# Designing a nanobody against an acidic face of a MoaD/ThiS family protein

This site on a MoaD/ThiS family protein from Methanomicrobiaceae poses a mixed chemical problem. It is mostly loops, with carboxylates and exposed backbone surrounding a small hydrophobic patch. A binder has to cover the nonpolar part while compensating the polar groups for the water it displaces. All structures and binding effects here were computed, and none were measured.

Target sequence: MPGLRPSACDDGGDQSMKIHIRAFARFREDFGERTDLTVPDACTLPDALRELTALKGHPETLFDDDGAVKDFVLVMVGGERLAPEDRHARLLAEGDEIVIYPPVSGG

Starting nanobody: QVQLQESGGGLVQAGGSLRLSCAASGTIASFNAMGWYRQAPGKERELVAGISNRGRTKYADSVKSRFTISRDNAKNTVYLQMNSLKPEDTAVYYCAAYQRGPTDSSYWGQGTQVTVSS

Computed backbone of the complex, before any changes:
Amino acid sequence: MPGLRPSACDDGGDQSMKIHIRAFARFREDFGERTDLTVPDACTLPDALRELTALKGHPETLFDDDGAVKDFVLVMVGGERLAPEDRHARLLAEGDEIVIYPPVSGG
Amino acid sequence: QVQLQESGGGLVQAGGSLRLSCAASGTIASFNAMGWYRQAPGKERELVAGISNRGRTKYADSVKSRFTISRDNAKNTVYLQMNSLKPEDTAVYYCAAYQRGPTDSSYWGQGTQVTVSS
């Protein structure tokens, strides 16, 4: 068991980073208000949301049957709202805060 | 205030090479991540290569081993070395940068055309 694990954990992984998810409104019930994730460095936004649903369940809340993030899920990264076309491959960085919330008219 | 200036695009024969550069101008503290995206007609924009502020890279499968992204942090410039180019690499290439600060922002270049002829 021991040996190499402290070194790998010590880095938090050269290859991993911490990001923060905040969920609002009914998404808070499914995912918790605040969740910290450890993800691969250079991870994209959809990858991070996939990790969130892997940890918390409820993938159908965020993803459609094709595996894409549902168009009506509203997303902000660092206070910047992402248009749907910009979130499919948005590159994340260490310490990014991702906010997810449902639209005004439904969800 | 921040502008991204792309250079290095153009027409090249299959098997050839191009090097794209993207320099940030204006006042910036640091970028958290930078990357190159491309969009061919009728296709979605896709990430080609990304680089974090710690130097970790990510590549689309279609360009892995042929393209290399690098970053000069002192100059806030990202480079994309494209080798062994194929006609399917033809696209508009966009530079993007993501910055955390008092006003978190994403910045996009205007795009540069890369055309690979057979």

Numbering runs sequentially along each chain, without an antibody scheme. Initially, the binder's A33, Y37, L47 and Y98 gathered around target residues A89 to L91, while its R45, R54 and K58 formed salt bridges with target D86, D41 and D47, respectively. Each candidate was made from, and compared with, the best design so far, called the working design.

## R54G and Y98N

Together, R54G and Y98N were predicted to diminish binding. In CDR2, R54 had paired with target D41 and hydrogen-bonded to the target's S16 backbone, while Y98 in CDR3 had rested on target R90 and L91. The candidate had no reliable pose, and either substitution could have been responsible.

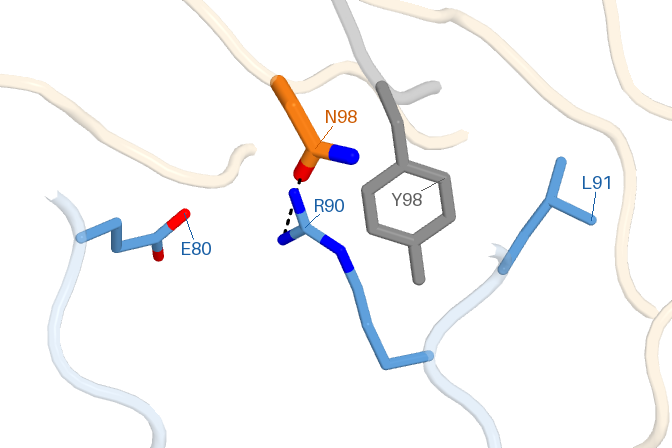
Y98N near target E80, R90 and L91, with the old side chain gray, the new one orange and target residues blue. Each close-up shows one of several predicted models, with close polar atoms joined by dashes; some don't hold up in repeat predictions, and the text doesn't count them.

## A33V and S105N

The pair A33V and S105N was predicted to boost binding and entered the working design. In CDR1, valine kept alanine's contact with target L91, and framework Y37 gained packing there. CDR3 position 105 only grazed the target before and after. Fuller coverage of the leucine is a plausible explanation, although neither substitution was tested alone.

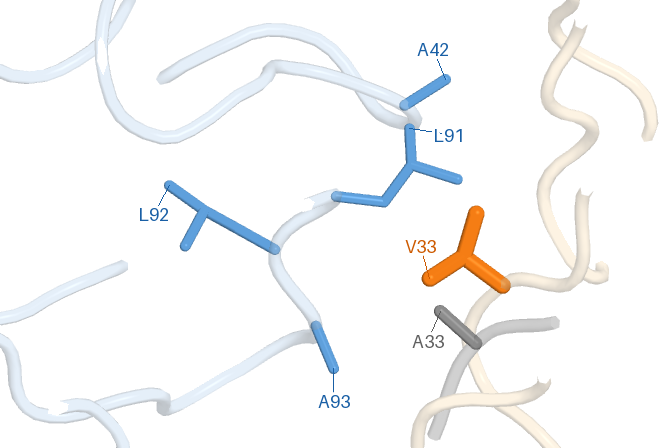
A33V beside target A42, L91, L92 and A93.

## D104S

A large predicted boost in binding came from D104S, which was kept. The CDR3 aspartate had sat close to target E80, another negative charge. Serine presumably relieved that repulsion, and it hydrogen-bonded to target D96. The binder also gained V33 packing on target A93 and a backbone hydrogen bond between its G101 and target E94.

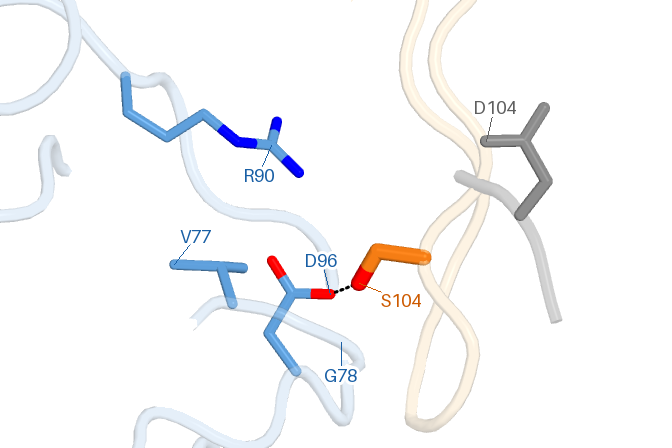
D104S near target G78, R90 and D96, with the old binder laid onto the new pose.

## Y98V

Y98V was predicted to diminish binding sharply and was discarded. Tyrosine had lain against target R90 and L91, whereas valine touched A93 instead, and the binder's newly gained V33 and G101 contacts disappeared. A short, branched side chain probably could not replace the ring's broad surface.

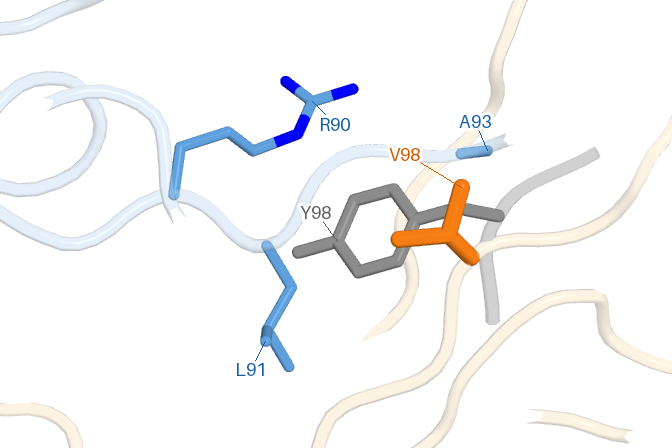
Y98V with target R90, L91 and A93.

## S52N and R100K

Combining S52N with R100K greatly diminished predicted binding. S52 in CDR2 had hydrogen-bonded to target D41, and R100 in CDR3 had packed against target E94, but their replacements made only glancing contact. New contacts from binder Y98 to target A93 and D96 evidently did not compensate, and both substitutions were dropped.

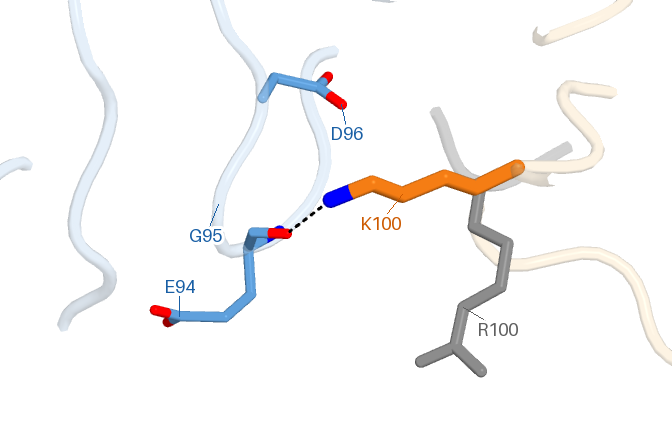
R100K near target E94, G95 and D96, with the old binder laid onto the new pose.

## V33M

With V33M, binding was predicted to diminish steeply, so valine stayed. Methionine still touched target L91 but traded A93 for A42, and binder R54 and R56 lost contacts with target Q15. The longer chain may have displaced CDR2.

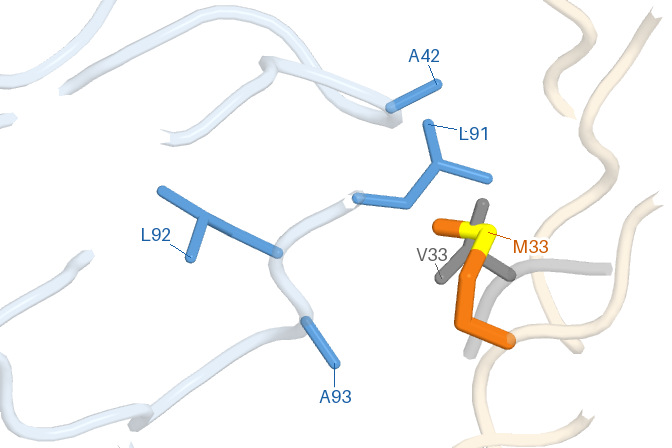
V33M among target A42, L91, L92 and A93.

## S52K

S52K was predicted to diminish binding severely and was rejected. Serine had sat directly against target D41, and no dependable pose emerged with lysine. A positive charge might seem suited to an aspartate, but there was probably too little room for so long a side chain.

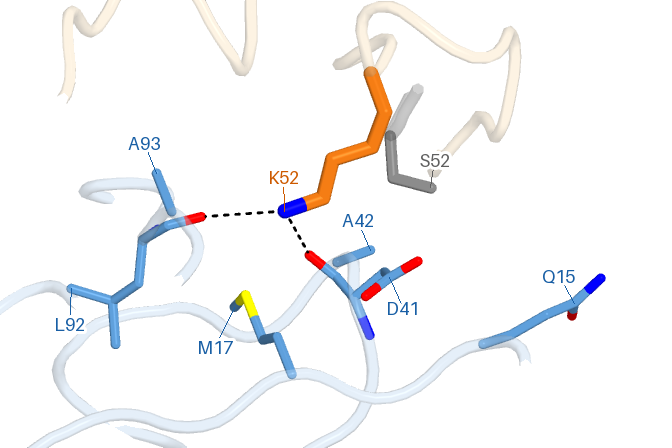
S52K near target Q15, D41 and A42.

## Y98W

Predicted binding was boosted by Y98W, which joined the working design. Tryptophan covered target R90 and L91 as tyrosine had, and its larger ring likely offered more surface to both. The hydrogen bond from binder S104 to target D96 vanished, hinting that charge removal was the more important part of D104S.

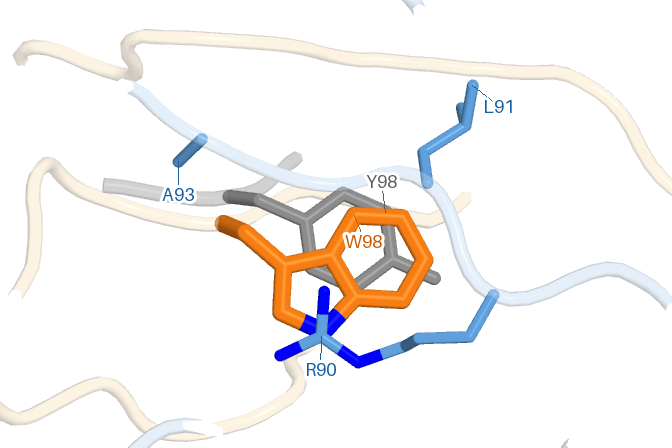
Y98W beside target R90, L91 and A93.

## R54G and K58I

Making R54G and K58I together was predicted to diminish binding heavily, and neither was retained. Glycine gave up R54's salt bridges to target D41 and E94. Isoleucine, also in CDR2, packed on target A42 and L91 but lost lysine's bridge to D47. Binder R56 took over pairing with D41, apparently too little to offset two missing positive charges.

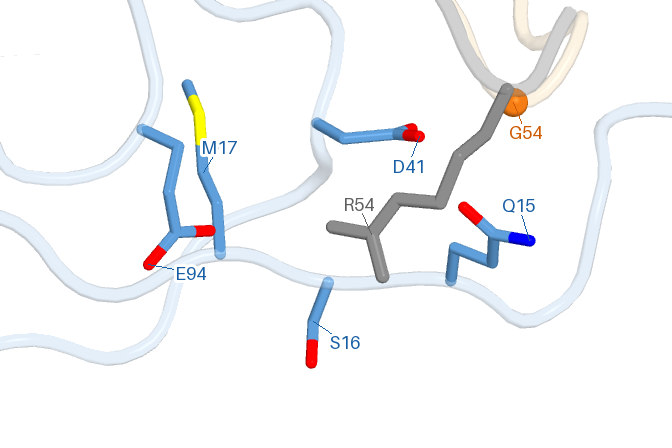
R54G near target Q15, S16, D41 and E94.

## N32D and G101A

N32D with G101A was predicted to boost binding, and both were carried forward. In CDR1, aspartate reproduced asparagine's packing on target A93 and E94 and its hydrogen bond to the E94 backbone. Alanine kept glycine's backbone bond to E94 and added packing on target G95. Its methyl group may also have steadied CDR3, though this candidate could not separate the two substitutions.

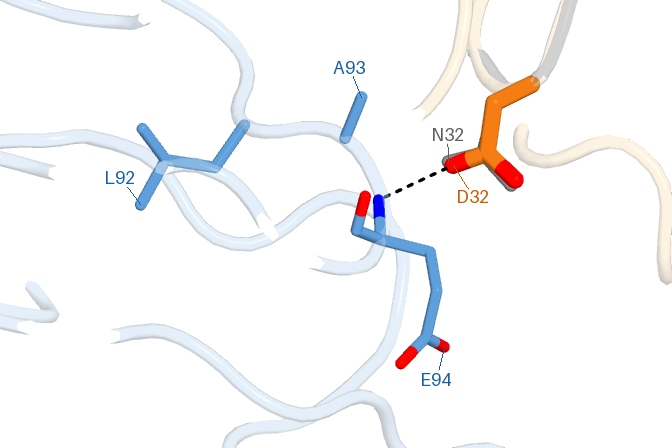
N32D beside target L92, A93 and E94.

## K58N and W98E

Predicted binding was greatly diminished by K58N plus W98E, so the working design stood. No trustworthy pose was found. The pair removed both the lysine that bridged to target D47 and the ring covering target R90 and L91, while adding negative charge opposite an acidic surface. Any of these could have contributed.

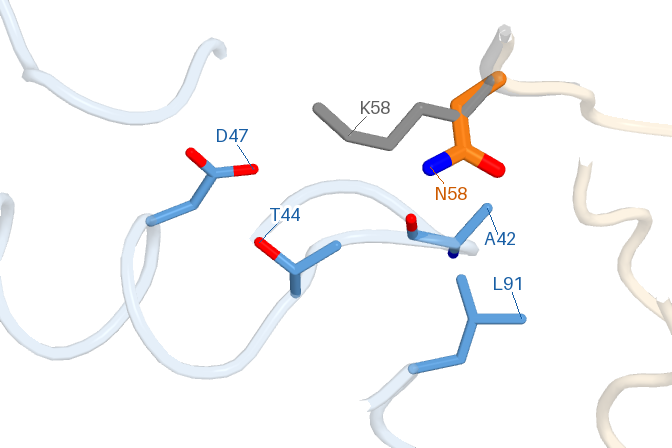
K58N near target A42, T44 and D47, with the candidate laid onto the earlier design's pose.

## S52A

S52A left predicted binding essentially unchanged, and serine was retained. Alanine lost the hydrogen bond to target D41 but still packed against it. Small size therefore seemed to matter more here than the hydroxyl group.

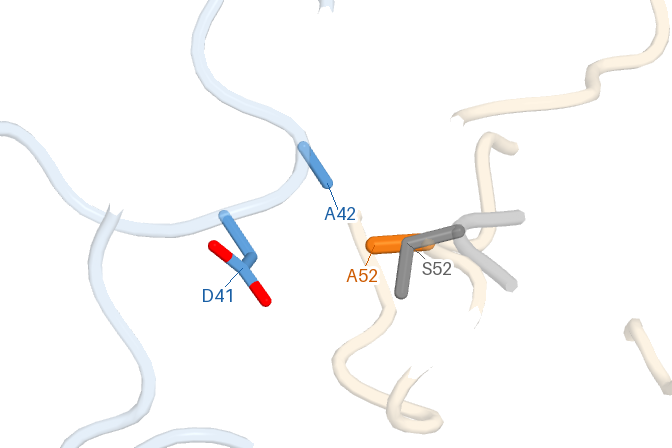
S52A next to target D41 and A42.

## K58R and A101G

Little changed in predicted binding with K58R and A101G, which were not adopted. Arginine preserved the salt bridge to target D47 and added a hydrogen bond to the target's A42 backbone, while glycine lost the packing on target G95. A gain and a loss may have cancelled, or both may have been minor.

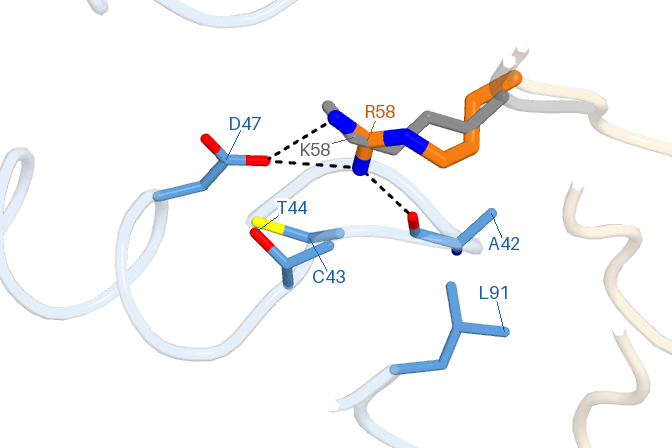
K58R near target A42, T44 and D47.

## R54Y and T57S

R54Y and T57S were jointly predicted to diminish binding by a wide margin and were set aside. Tyrosine still packed on target Q15 but lost arginine's hydrogen bonds and its bridges to D41 and E94. Neighboring T57 had only brushed target A42, and serine made no lasting contact. Losing the arginine was the likelier cause, though it was not isolated.

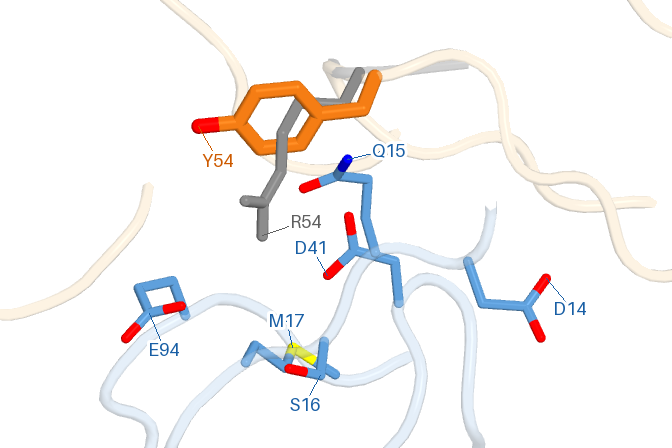
R54Y among target Q15, S16, D41 and E94.

## G35H and S104R

For G35H with S104R, binding was predicted to diminish drastically, and the candidate was dropped. G35 in CDR1 had lightly touched target L91, as S104 had target G78 and D96. The bulkier pair yielded no convincing pose. Crowding at either position is possible, but the contacts do not settle it.

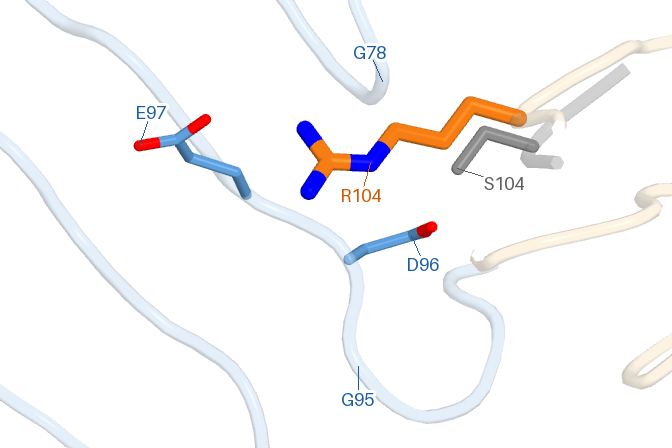
S104R near target G78, G95 and D96, with the candidate laid onto the earlier design's pose.

## S52N

On its own, S52N was predicted to diminish binding and was not kept. Asparagine maintained serine's hydrogen bond and packing with target D41. However, binder R54 and R56 lost backbone bonds to target Q15, and R54 lost its bridge to E94. The extra bulk probably nudged CDR2, consistent with alanine being tolerated and lysine faring badly.

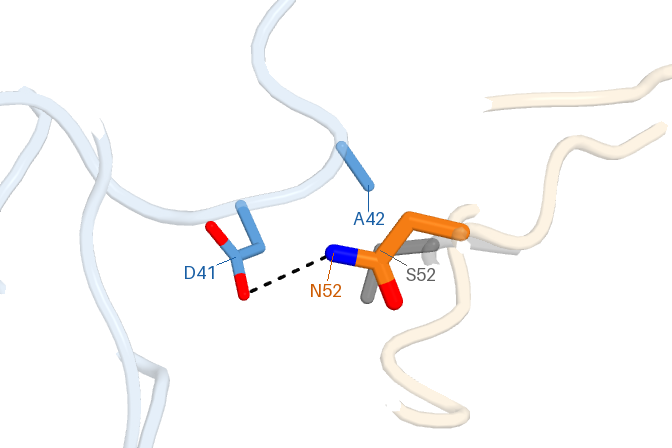
S52N next to target D41 and A42.

## D32N

The reversion D32N made no clear difference to predicted binding, so aspartate remained. Both side chains made the same contacts with target A93 and E94. This pointed to G101A as the main source of the earlier paired gain.

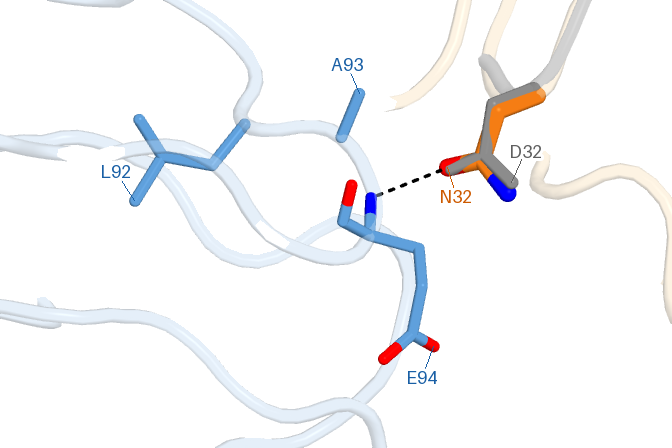
D32N beside target L92, A93 and E94.

## R100T

R100T was predicted to diminish binding strongly, and arginine stayed. R100 had packed along target E94, whereas the threonine candidate could not be placed with confidence. Arginine's reach and flat, charged tip may suit this acidic loop, which would also fit lysine's sparse contacts earlier.

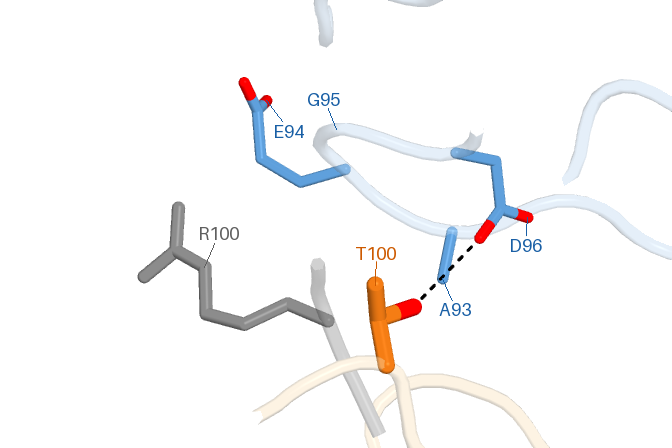
R100T near target A93, E94, G95 and D96.

## The resulting design

The best design carried N32D, A33V, Y98W, G101A, D104S and S105N. It was predicted to bind far better than the starting nanobody, with a confidently modelled interface.

Final sequence: QVQLQESGGGLVQAGGSLRLSCAASGTIASFDVMGWYRQAPGKERELVAGISNRGRTKYADSVKSRFTISRDNAKNTVYLQMNSLKPEDTAVYYCAAWQRAPTSNSYWGQGTQVTVSS

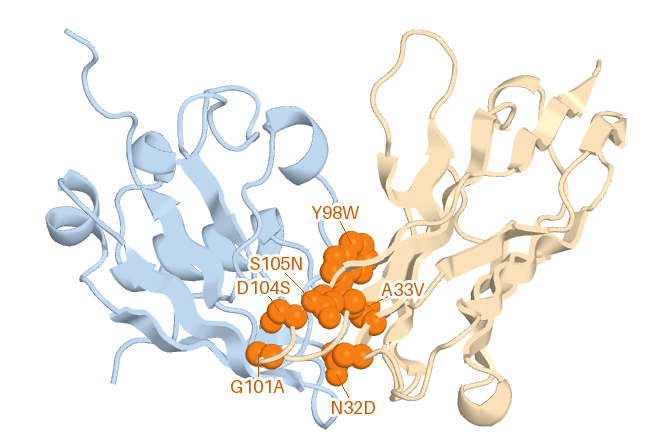
The whole final complex, with the target pale blue, the binder pale orange and side chains that differ from the start as orange spheres.

## What this target wants from a binder

The predictions favor close hydrophobic coverage of target L91. That meant a large aromatic at binder position 98, preferably tryptophan, and a compact valine at 33, supported by the untested framework residues Y37 and L47.

Around that core, they favor long, positive side chains: arginine at binder position 54 for target D41 and E94, lysine or arginine at 58 for D47, and arginine at 100 along E94. The evidence for 54 and 58 came only from paired substitutions. Binder position 52 should stay small, alanine appears useful at 101, and 32 accepts asparagine or aspartate.

The predictions argue against a carboxylate at binder position 104 near target E80, methionine at 33, and shrinking 98 or 100. They also discourage added bulk at 52, even when its charge complements the target.